Researcher: The target is a DUF4783 domain-containing protein from unclassified Bacteroidota: MGFTQTQTIPPVIINALKVGNAAELAKNFNTEVELVILETEEVYSKAQSEIILKDFFAKNKPNDFKILHQGGKEDSKYGIGNLSTSNNVFRVYFLLKMKNEKLLIHQLRIEDNDE

The starting binder is a nanobody: EVQLVESGGGLVQPGGSLRLSCAASGRTSRTLAMAWFRQAPGQEREFVAGIDWFLGDILYADSVRGRFTNSRDNSKNTLYLQMNSLRAEDTAVYYCAATTTVVEDLAKILGYVNYWGQGTLVTVSS

Structure prediction before any mutation:
């Protein structure tokens, strides 16, 4: 029985969020990514998404990222977590989809956790 | 918190079309899924169409599939329901609903609804 396909959220994504490494995070982006940053929602290229996240992390320097919930199917995973930063704790949602045997980020949402 | 206001209801003849709008306001980035429900007199509220903005799932009730379409206005926080080929049995008050939780199965969205609109009446009659 060749049963080895319990896909998990790649640790590299979790660590990149935890330390605010936009370049490392972007290595896991799809060619186009839907970004919902606070109240701004748009589809960007991988390169544009990296720039936007680099700016976000520069203004909100992460010091921890803690997964609250994850789920999905073999070819589509999602995670929800709290990103602790210098200014605020943000709720982060990310959606991964399988492409060429690799889970890539198709959507990333960051919202204030202060309501 | 999120406020939902439906509009676009009215009287239409069988075979006609209407476009319903659900204008969302408040912290709308927190809504992860939205749906349309409808309720005819003496009936339970029934699911019509749902869309999950996060997971990307779309579901239509069998009775409306092929006739109704959800769409969104990116600049205005408005969910539309385009209703074509309307029938007498489509007569109902239509409600917009929104969730702030991930709903993996849109068929079960009713149990996760956080916000409801006030409803808009659609009457299909000759």
């Amino acid at each position: 029985m060749g049963f080895t396909q319990t896909q998990t959220i790649p640790p590299v994504i979790i660590n990149a969020l935890k330390v605010g490494n936009a370049a490392e995070l972007a290595k896991n982006f799809n060619t186009e990514v839907e970004l919902v940053i606070l109240e701004t929602e748009e589809v960007y290229s991988k390169a544009q998404s990296e720039i936007i996240l680099k700016d976000f992390f520069a203004k909100n320097k992460p010091n921890d990222f803690k997964i609250l919930h994850q789920g999905g199917k073999e070819d589509s995973k999602y995670g929800i977590g709290n990103l602790s930063t210098s200014n605020n704790v943000f709720r982060v949602y990310f959606l991964l989809k399988m492409k060429n045997e690799k889970l890539l980020i198709h959507q990333l949402r960051i919202e204030d956790n202060d309501e | 918190e999120v406020q939902l206001v439906e509009s676009g209801g009215g009287l239409v003849q069988p075979g006609g079309s209407l476009r319903l709008s659900c204008a969302a306001s408040g912290r709308t980035s927190r809504t992860l899924a939205m749906a349309w429900f409808r309720q005819a007199p003496g009936q339970e509220r029934e699911f019509v169409a749902g869309i999950d903005w996060f997971l990307g799932d779309i579901l239509y009730a069998d009775s409306v599939r092929g006739r109704f379409t959800n769409s969104r206005d990116n600049s205005k926080n408005t969910l539309y329901l385009q209703m074509n080929s309307l029938r007498a049995e489509d007569t109902a008050v239509y409600y917009c609903a929104a969730t702030t939780t991930v709903v993996e199965d849109l068929a079960k969205i009713l149990g996760y609804v956080n916000y409801w609109g006030q409803g808009t009446l659609v009457t299909v009659s000759s």

Where do they meet?

Modeller: Mostly on the target's strands, where Tyr78, Ile80, Tyr93, Phe94 and Leu95 offer a hydrophobic surface. The site also includes Gln107, Arg109 and the acidic Glu39, Glu41, Glu111 and Asp114. All structures and outcomes here are computed, with effects judged by comparing predicted interfaces rather than by measurement. Numbering is sequential along each chain, not an antibody scheme.

The binder's CDR2 sets Phe54 against the hydrophobic surface, while Leu55 and CDR3's Val102 and Glu104 meet target Tyr78. In CDR1, Leu32 rests on target Tyr93 and Arg109, and Arg27 and Arg30 form salt bridges to target Asp114 and Glu111, respectively. Each step mutates the template, the best binder so far, and is compared with it.

Researcher: What does Thr28Arg/Phe54Asn do?

Modeller: It is predicted to be damaging. Thr28 in CDR1 only grazes target Glu39, whereas Phe54 contacts target Tyr78, Tyr93, Phe94, Leu95, Gln107 and Arg109. Losing the ring is a plausible cause, but the mutations come together and the variant cannot be placed reliably.

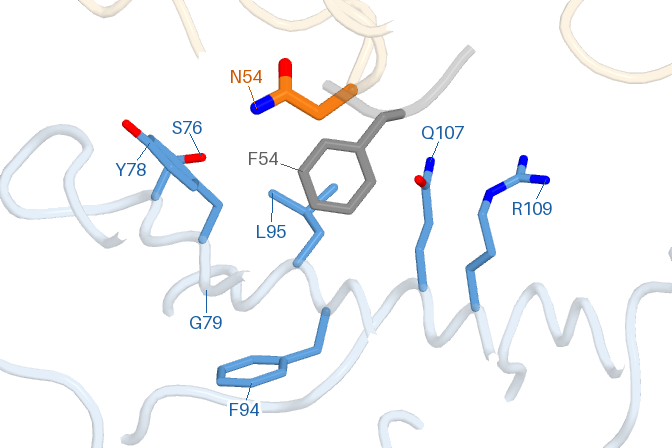
Phe54Asn near target Tyr78, Phe94 and Leu95, with the old side chain gray, the new one orange and target residues blue. Dashes in these pictures mark polar contacts in a single prediction; some don't hold up in repeat predictions, and the text doesn't count them.

Researcher: And Ser29Val, in CDR1?

Modeller: The modelled interface deteriorates. Ser29 hydrogen-bonds to target Glu39 and the Leu38 backbone, and through its own backbone to target Arg109. Valine lacks the hydroxyl, but with its pose uncertain, the cause stays open.

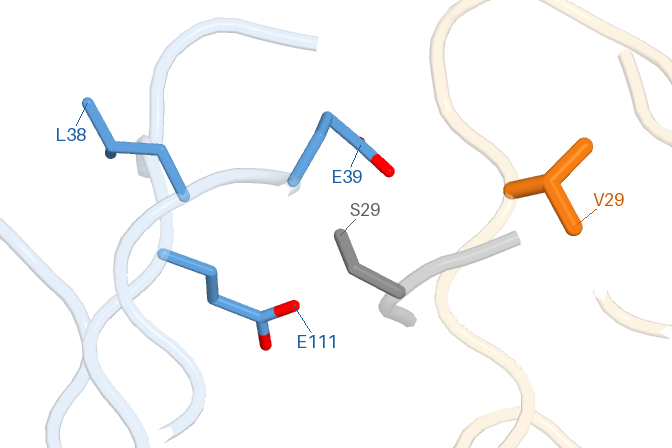
Ser29Val laid onto the earlier design's pose, near target Leu38, Glu39 and Glu111.

Researcher: What about Ser29Arg/Phe54Leu?

Modeller: That pair is predicted to diminish binding, so the starting design remains the template. It removes both serine's hydroxyl and the aromatic ring, and no dependable pose shows which matters more.

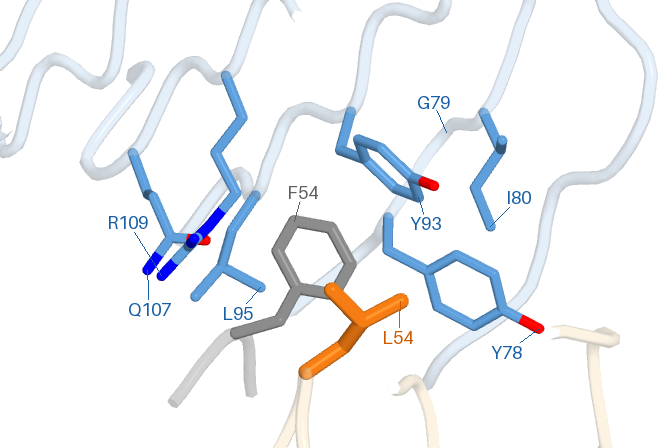
Phe54Leu among target Tyr78, Tyr93 and Leu95.

Researcher: How does Thr101Asp fare in CDR3?

Modeller: It is predicted to be advantageous and enters the template. Neither residue touches the target steadily, but the neighbouring Val102 gains packing against target Ile80 and Tyr93. Aspartate may act indirectly, by adjusting how the loop sits.

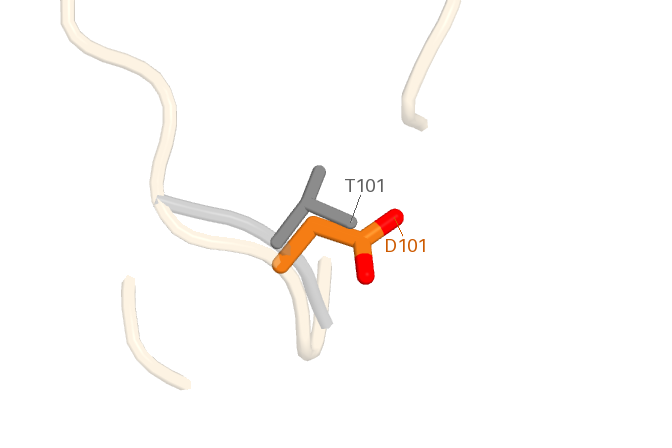
Thr101Asp, with no target residue close enough to draw.

Researcher: What happens with Thr28Lys/Arg30Lys?

Modeller: It is predicted to be tolerated, with no real gain, so the template stays. Position 28 still only brushes target Glu39. Lys30 keeps arginine's packing against target Glu111, trades that salt bridge for one to Asp114, and hydrogen-bonds to the target's Asp112 backbone. The exchange appears roughly even.

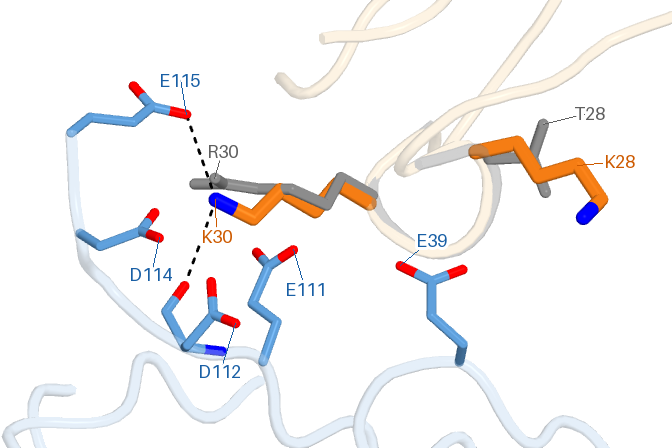
Thr28Lys/Arg30Lys near target Glu39, Glu111, Asp112 and Asp114.

Researcher: And Phe54Val?

Modeller: It is predicted to destabilize the complex severely, and no reliable pose emerges. Valine is hydrophobic, but probably too short to cover the surface that the ring spans, including target Tyr78, Tyr93 and Leu95.

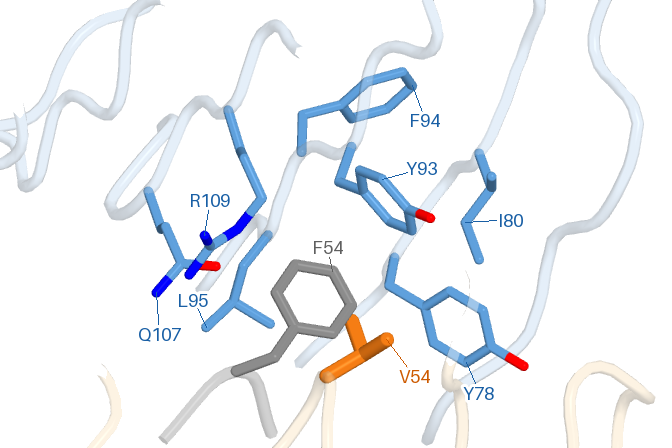
Phe54Val among target Tyr78, Tyr93, Phe94 and Leu95.

Researcher: What does Ser29Val do on the present template?

Modeller: Here it is predicted to boost binding, and it is kept. Valine gives up the hydrogen bonds to target Leu38 and Glu39, but still lies against Glu39 and keeps its backbone bond to target Arg109. Those contacts don't explain the gain. Only Thr101Asp separates this step from the earlier attempt, so a mutation's predicted effect can reverse with a change in another loop.

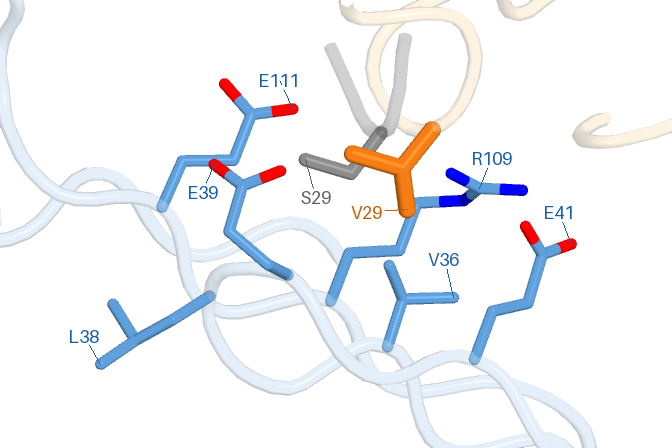
Ser29Val near target Val36, Leu38, Glu39 and Arg109.

Researcher: How about Val29Ile/Thr31Ala, both in CDR1?

Modeller: The modelled interface deteriorates sharply. Ile29 loses valine's contacts with target Glu39 and Arg109, while position 31 still just skims Arg109. Binder Arg30 takes over a salt bridge to target Glu39 from binder Arg27 and loses its bond to the target's Asp112 backbone. This suggests a shifted loop, though neither mutation can be blamed alone.

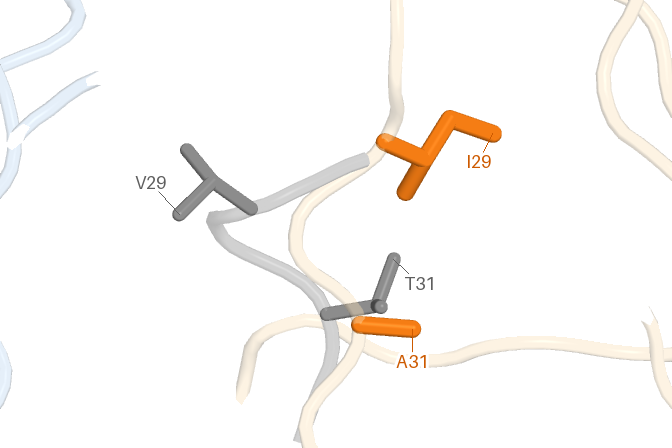
Val29Ile/Thr31Ala, with the old binder laid onto the new pose and no target residue close enough to draw.

Researcher: And Leu32Phe?

Modeller: It is predicted to be highly damaging. Leucine fits against target Tyr93 and Arg109, where a larger, rigid ring may lack room. That is an inference, since the variant has no trustworthy pose.

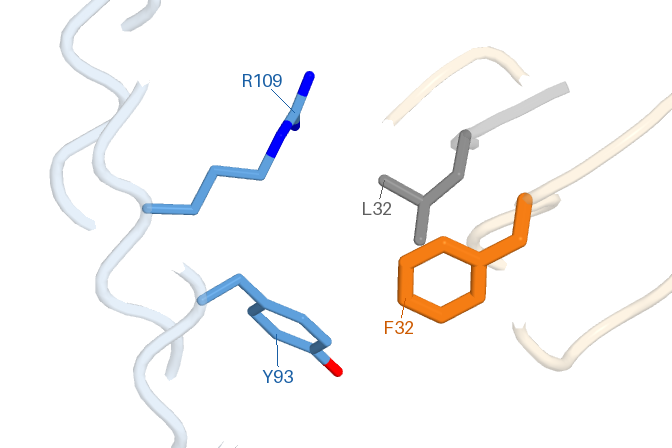
Leu32Phe beside target Tyr93 and Arg109.

Researcher: What comes of Thr31Ile/Trp53Arg?

Modeller: The pair is predicted to stabilize the complex, and both are carried forward. In CDR2, Arg53 keeps tryptophan's backbone hydrogen bond to target Gln107 and adds a salt bridge to target Glu41, although it approaches the target's similarly charged Arg109. Position 31 remains in marginal contact with Arg109, and binder Val29 gains packing against target Val36. The new charge pair is an attractive explanation, but its effect isn't isolated.

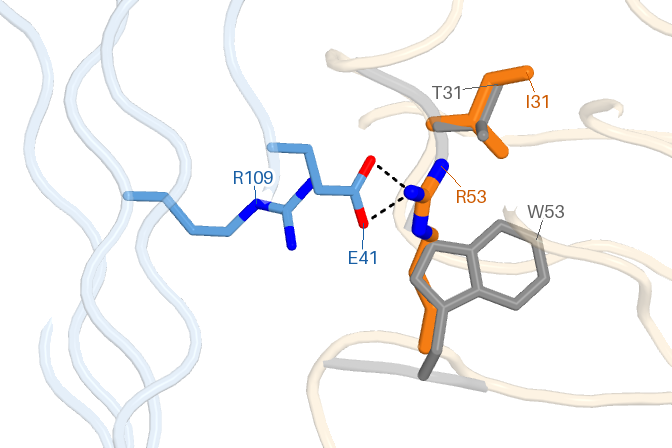
Thr31Ile/Trp53Arg with target Glu41 and Arg109.

Researcher: And Asp52Asn/Arg53Lys?

Modeller: The modelled interface improves, making this the template. Lys53 retains the bonds to target Glu41 and Gln107 without the close approach to Arg109, which may ease repulsion. Position 52 has no steady target contact before or after, yet removing its negative charge could also contribute.

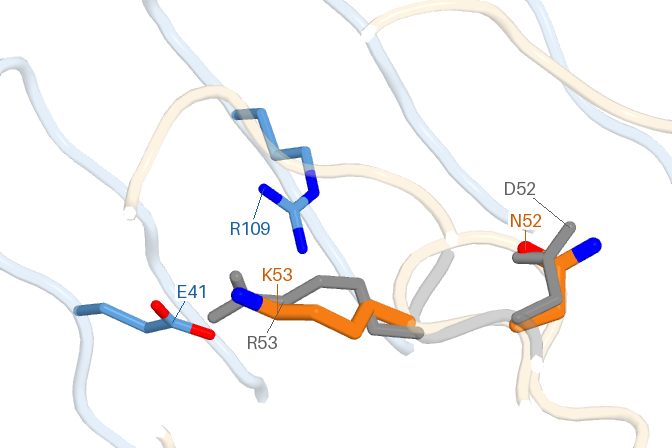
Asp52Asn/Arg53Lys with target Glu41 and Arg109.

Researcher: What does Val29Tyr do?

Modeller: Predicted binding is essentially unchanged, so valine stays. Tyrosine loses the contact with target Val36 but preserves the packing against Glu39 and the backbone bond to Arg109. Size alone therefore seems a poor guide at this position.

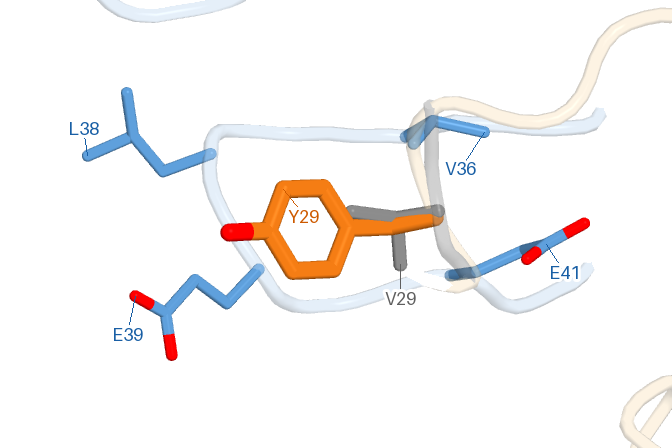
Val29Tyr near target Val36, Leu38, Glu39 and Glu41.

Researcher: How does Phe54Leu/Tyr112Val fare?

Modeller: It is predicted to diminish binding. Leu54 still reaches target Tyr93 and keeps its backbone bond to Gln107, but loses target Tyr78, Phe94 and Leu95. Binder position 112, in CDR3, makes no steady target contact either way. The reduced packing is the likelier cause, though the pair leaves that unproven.

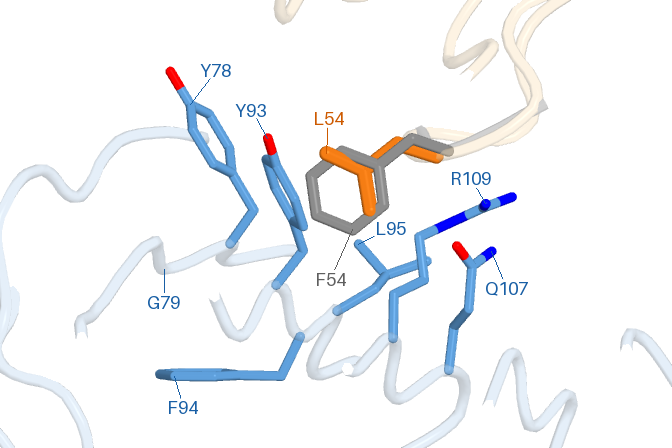
Phe54Leu among target Tyr78, Tyr93, Phe94 and Leu95.

Researcher: What about Phe54Arg?

Modeller: A large loss of binding is predicted, and the binder's placement becomes uncertain. Arginine has length, but its charged tip probably suits the target's hydrophobic surface poorly, especially with target Arg109 nearby.

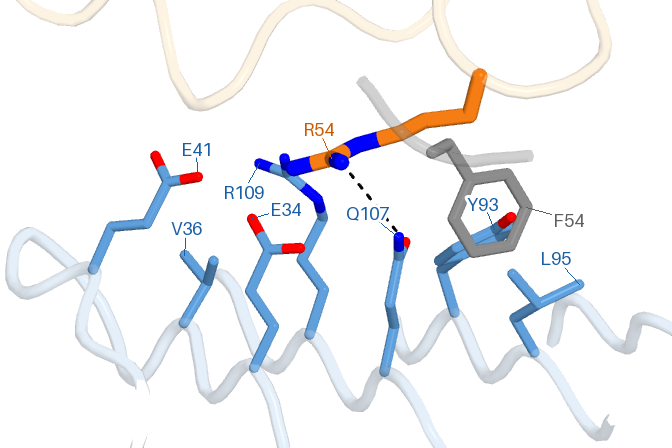
Phe54Arg near target Tyr93, Leu95, Gln107 and Arg109.

Researcher: And Phe54Asn by itself?

Modeller: It is predicted to destabilize the complex greatly. No dependable pose shows its contacts, but a small polar amide presumably cannot replace the ring against target Tyr78, Tyr93, Phe94 and Leu95. Phenylalanine stays.

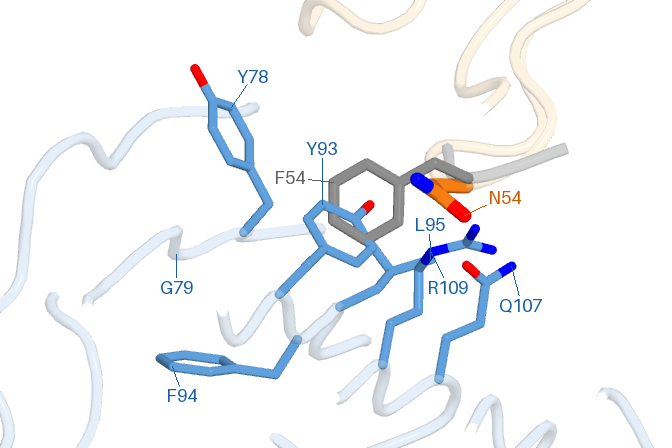
Phe54Asn among target Tyr78, Tyr93, Phe94 and Leu95.

Researcher: What does Arg30Lys do alone?

Modeller: It is predicted to be tolerated without advantage, so the template keeps arginine. Lysine preserves the salt bridges to target Glu111 and Asp114, while losing the packing against Glu111 and the bond to the target's Asp112 backbone. Positive charge seems to be what counts here.

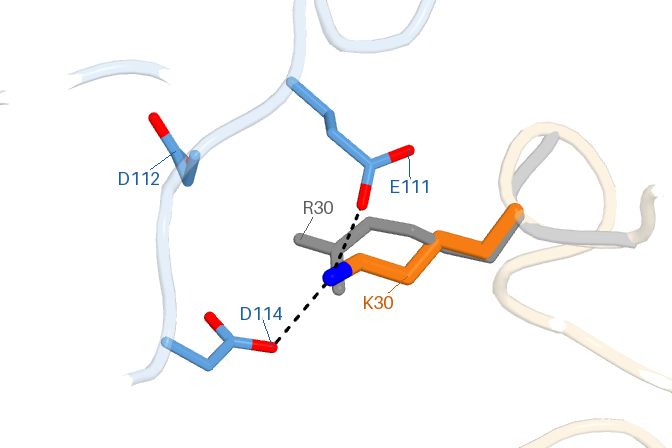
Arg30Lys with target Glu111, Asp112 and Asp114.

Researcher: Which design is best overall?

Modeller: The one carrying Ser29Val/Thr31Ile/Asp52Asn/Trp53Lys/Thr101Asp. Its interface is confidently predicted, and its modelled binding is far better than at the start.

Its sequence is: EVQLVESGGGLVQPGGSLRLSCAASGRTVRILAMAWFRQAPGQEREFVAGINKFLGDILYADSVRGRFTNSRDNSKNTLYLQMNSLRAEDTAVYYCAATTDVVEDLAKILGYVNYWGQGTLVTVSS

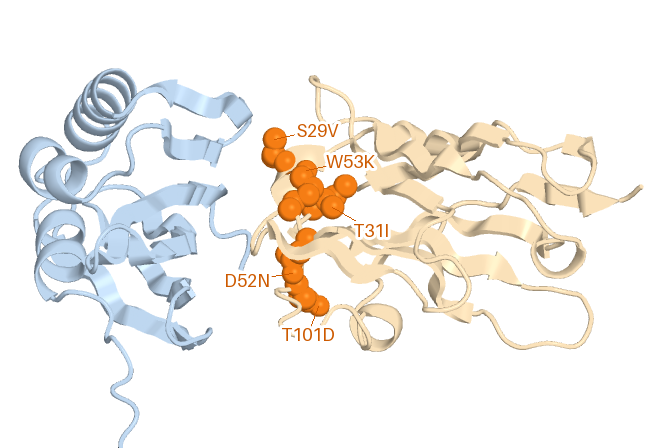
The whole final complex, with the target pale blue, the binder pale orange and side chains that differ from the start as orange spheres.

Researcher: So what does this target want from a binder?

Modeller: Above all, the predictions favor phenylalanine at binder position 54, spread across target Tyr78, Tyr93, Phe94 and Leu95. Around it they favor leucine at 32, and Val102 packed against target Tyr78, Ile80 and Tyr93, apparently helped by binder Asp101. Binder Arg27, Leu55 and Glu104 also make contacts, but their alternatives are untested.

They also favor positive side chains facing the target's acids: arginine or lysine at 30 for Glu111 and Asp114, and lysine at 53 for Glu41, seen alongside binder Ile31 and Asn52. With Asp101 present, valine or tyrosine suits position 29, each keeping the backbone bond to target Arg109.

The predictions argue against valine, asparagine or arginine at 54, and probably leucine too. They likewise disfavor phenylalanine at 32 and the combination of isoleucine at 29 with alanine at 31.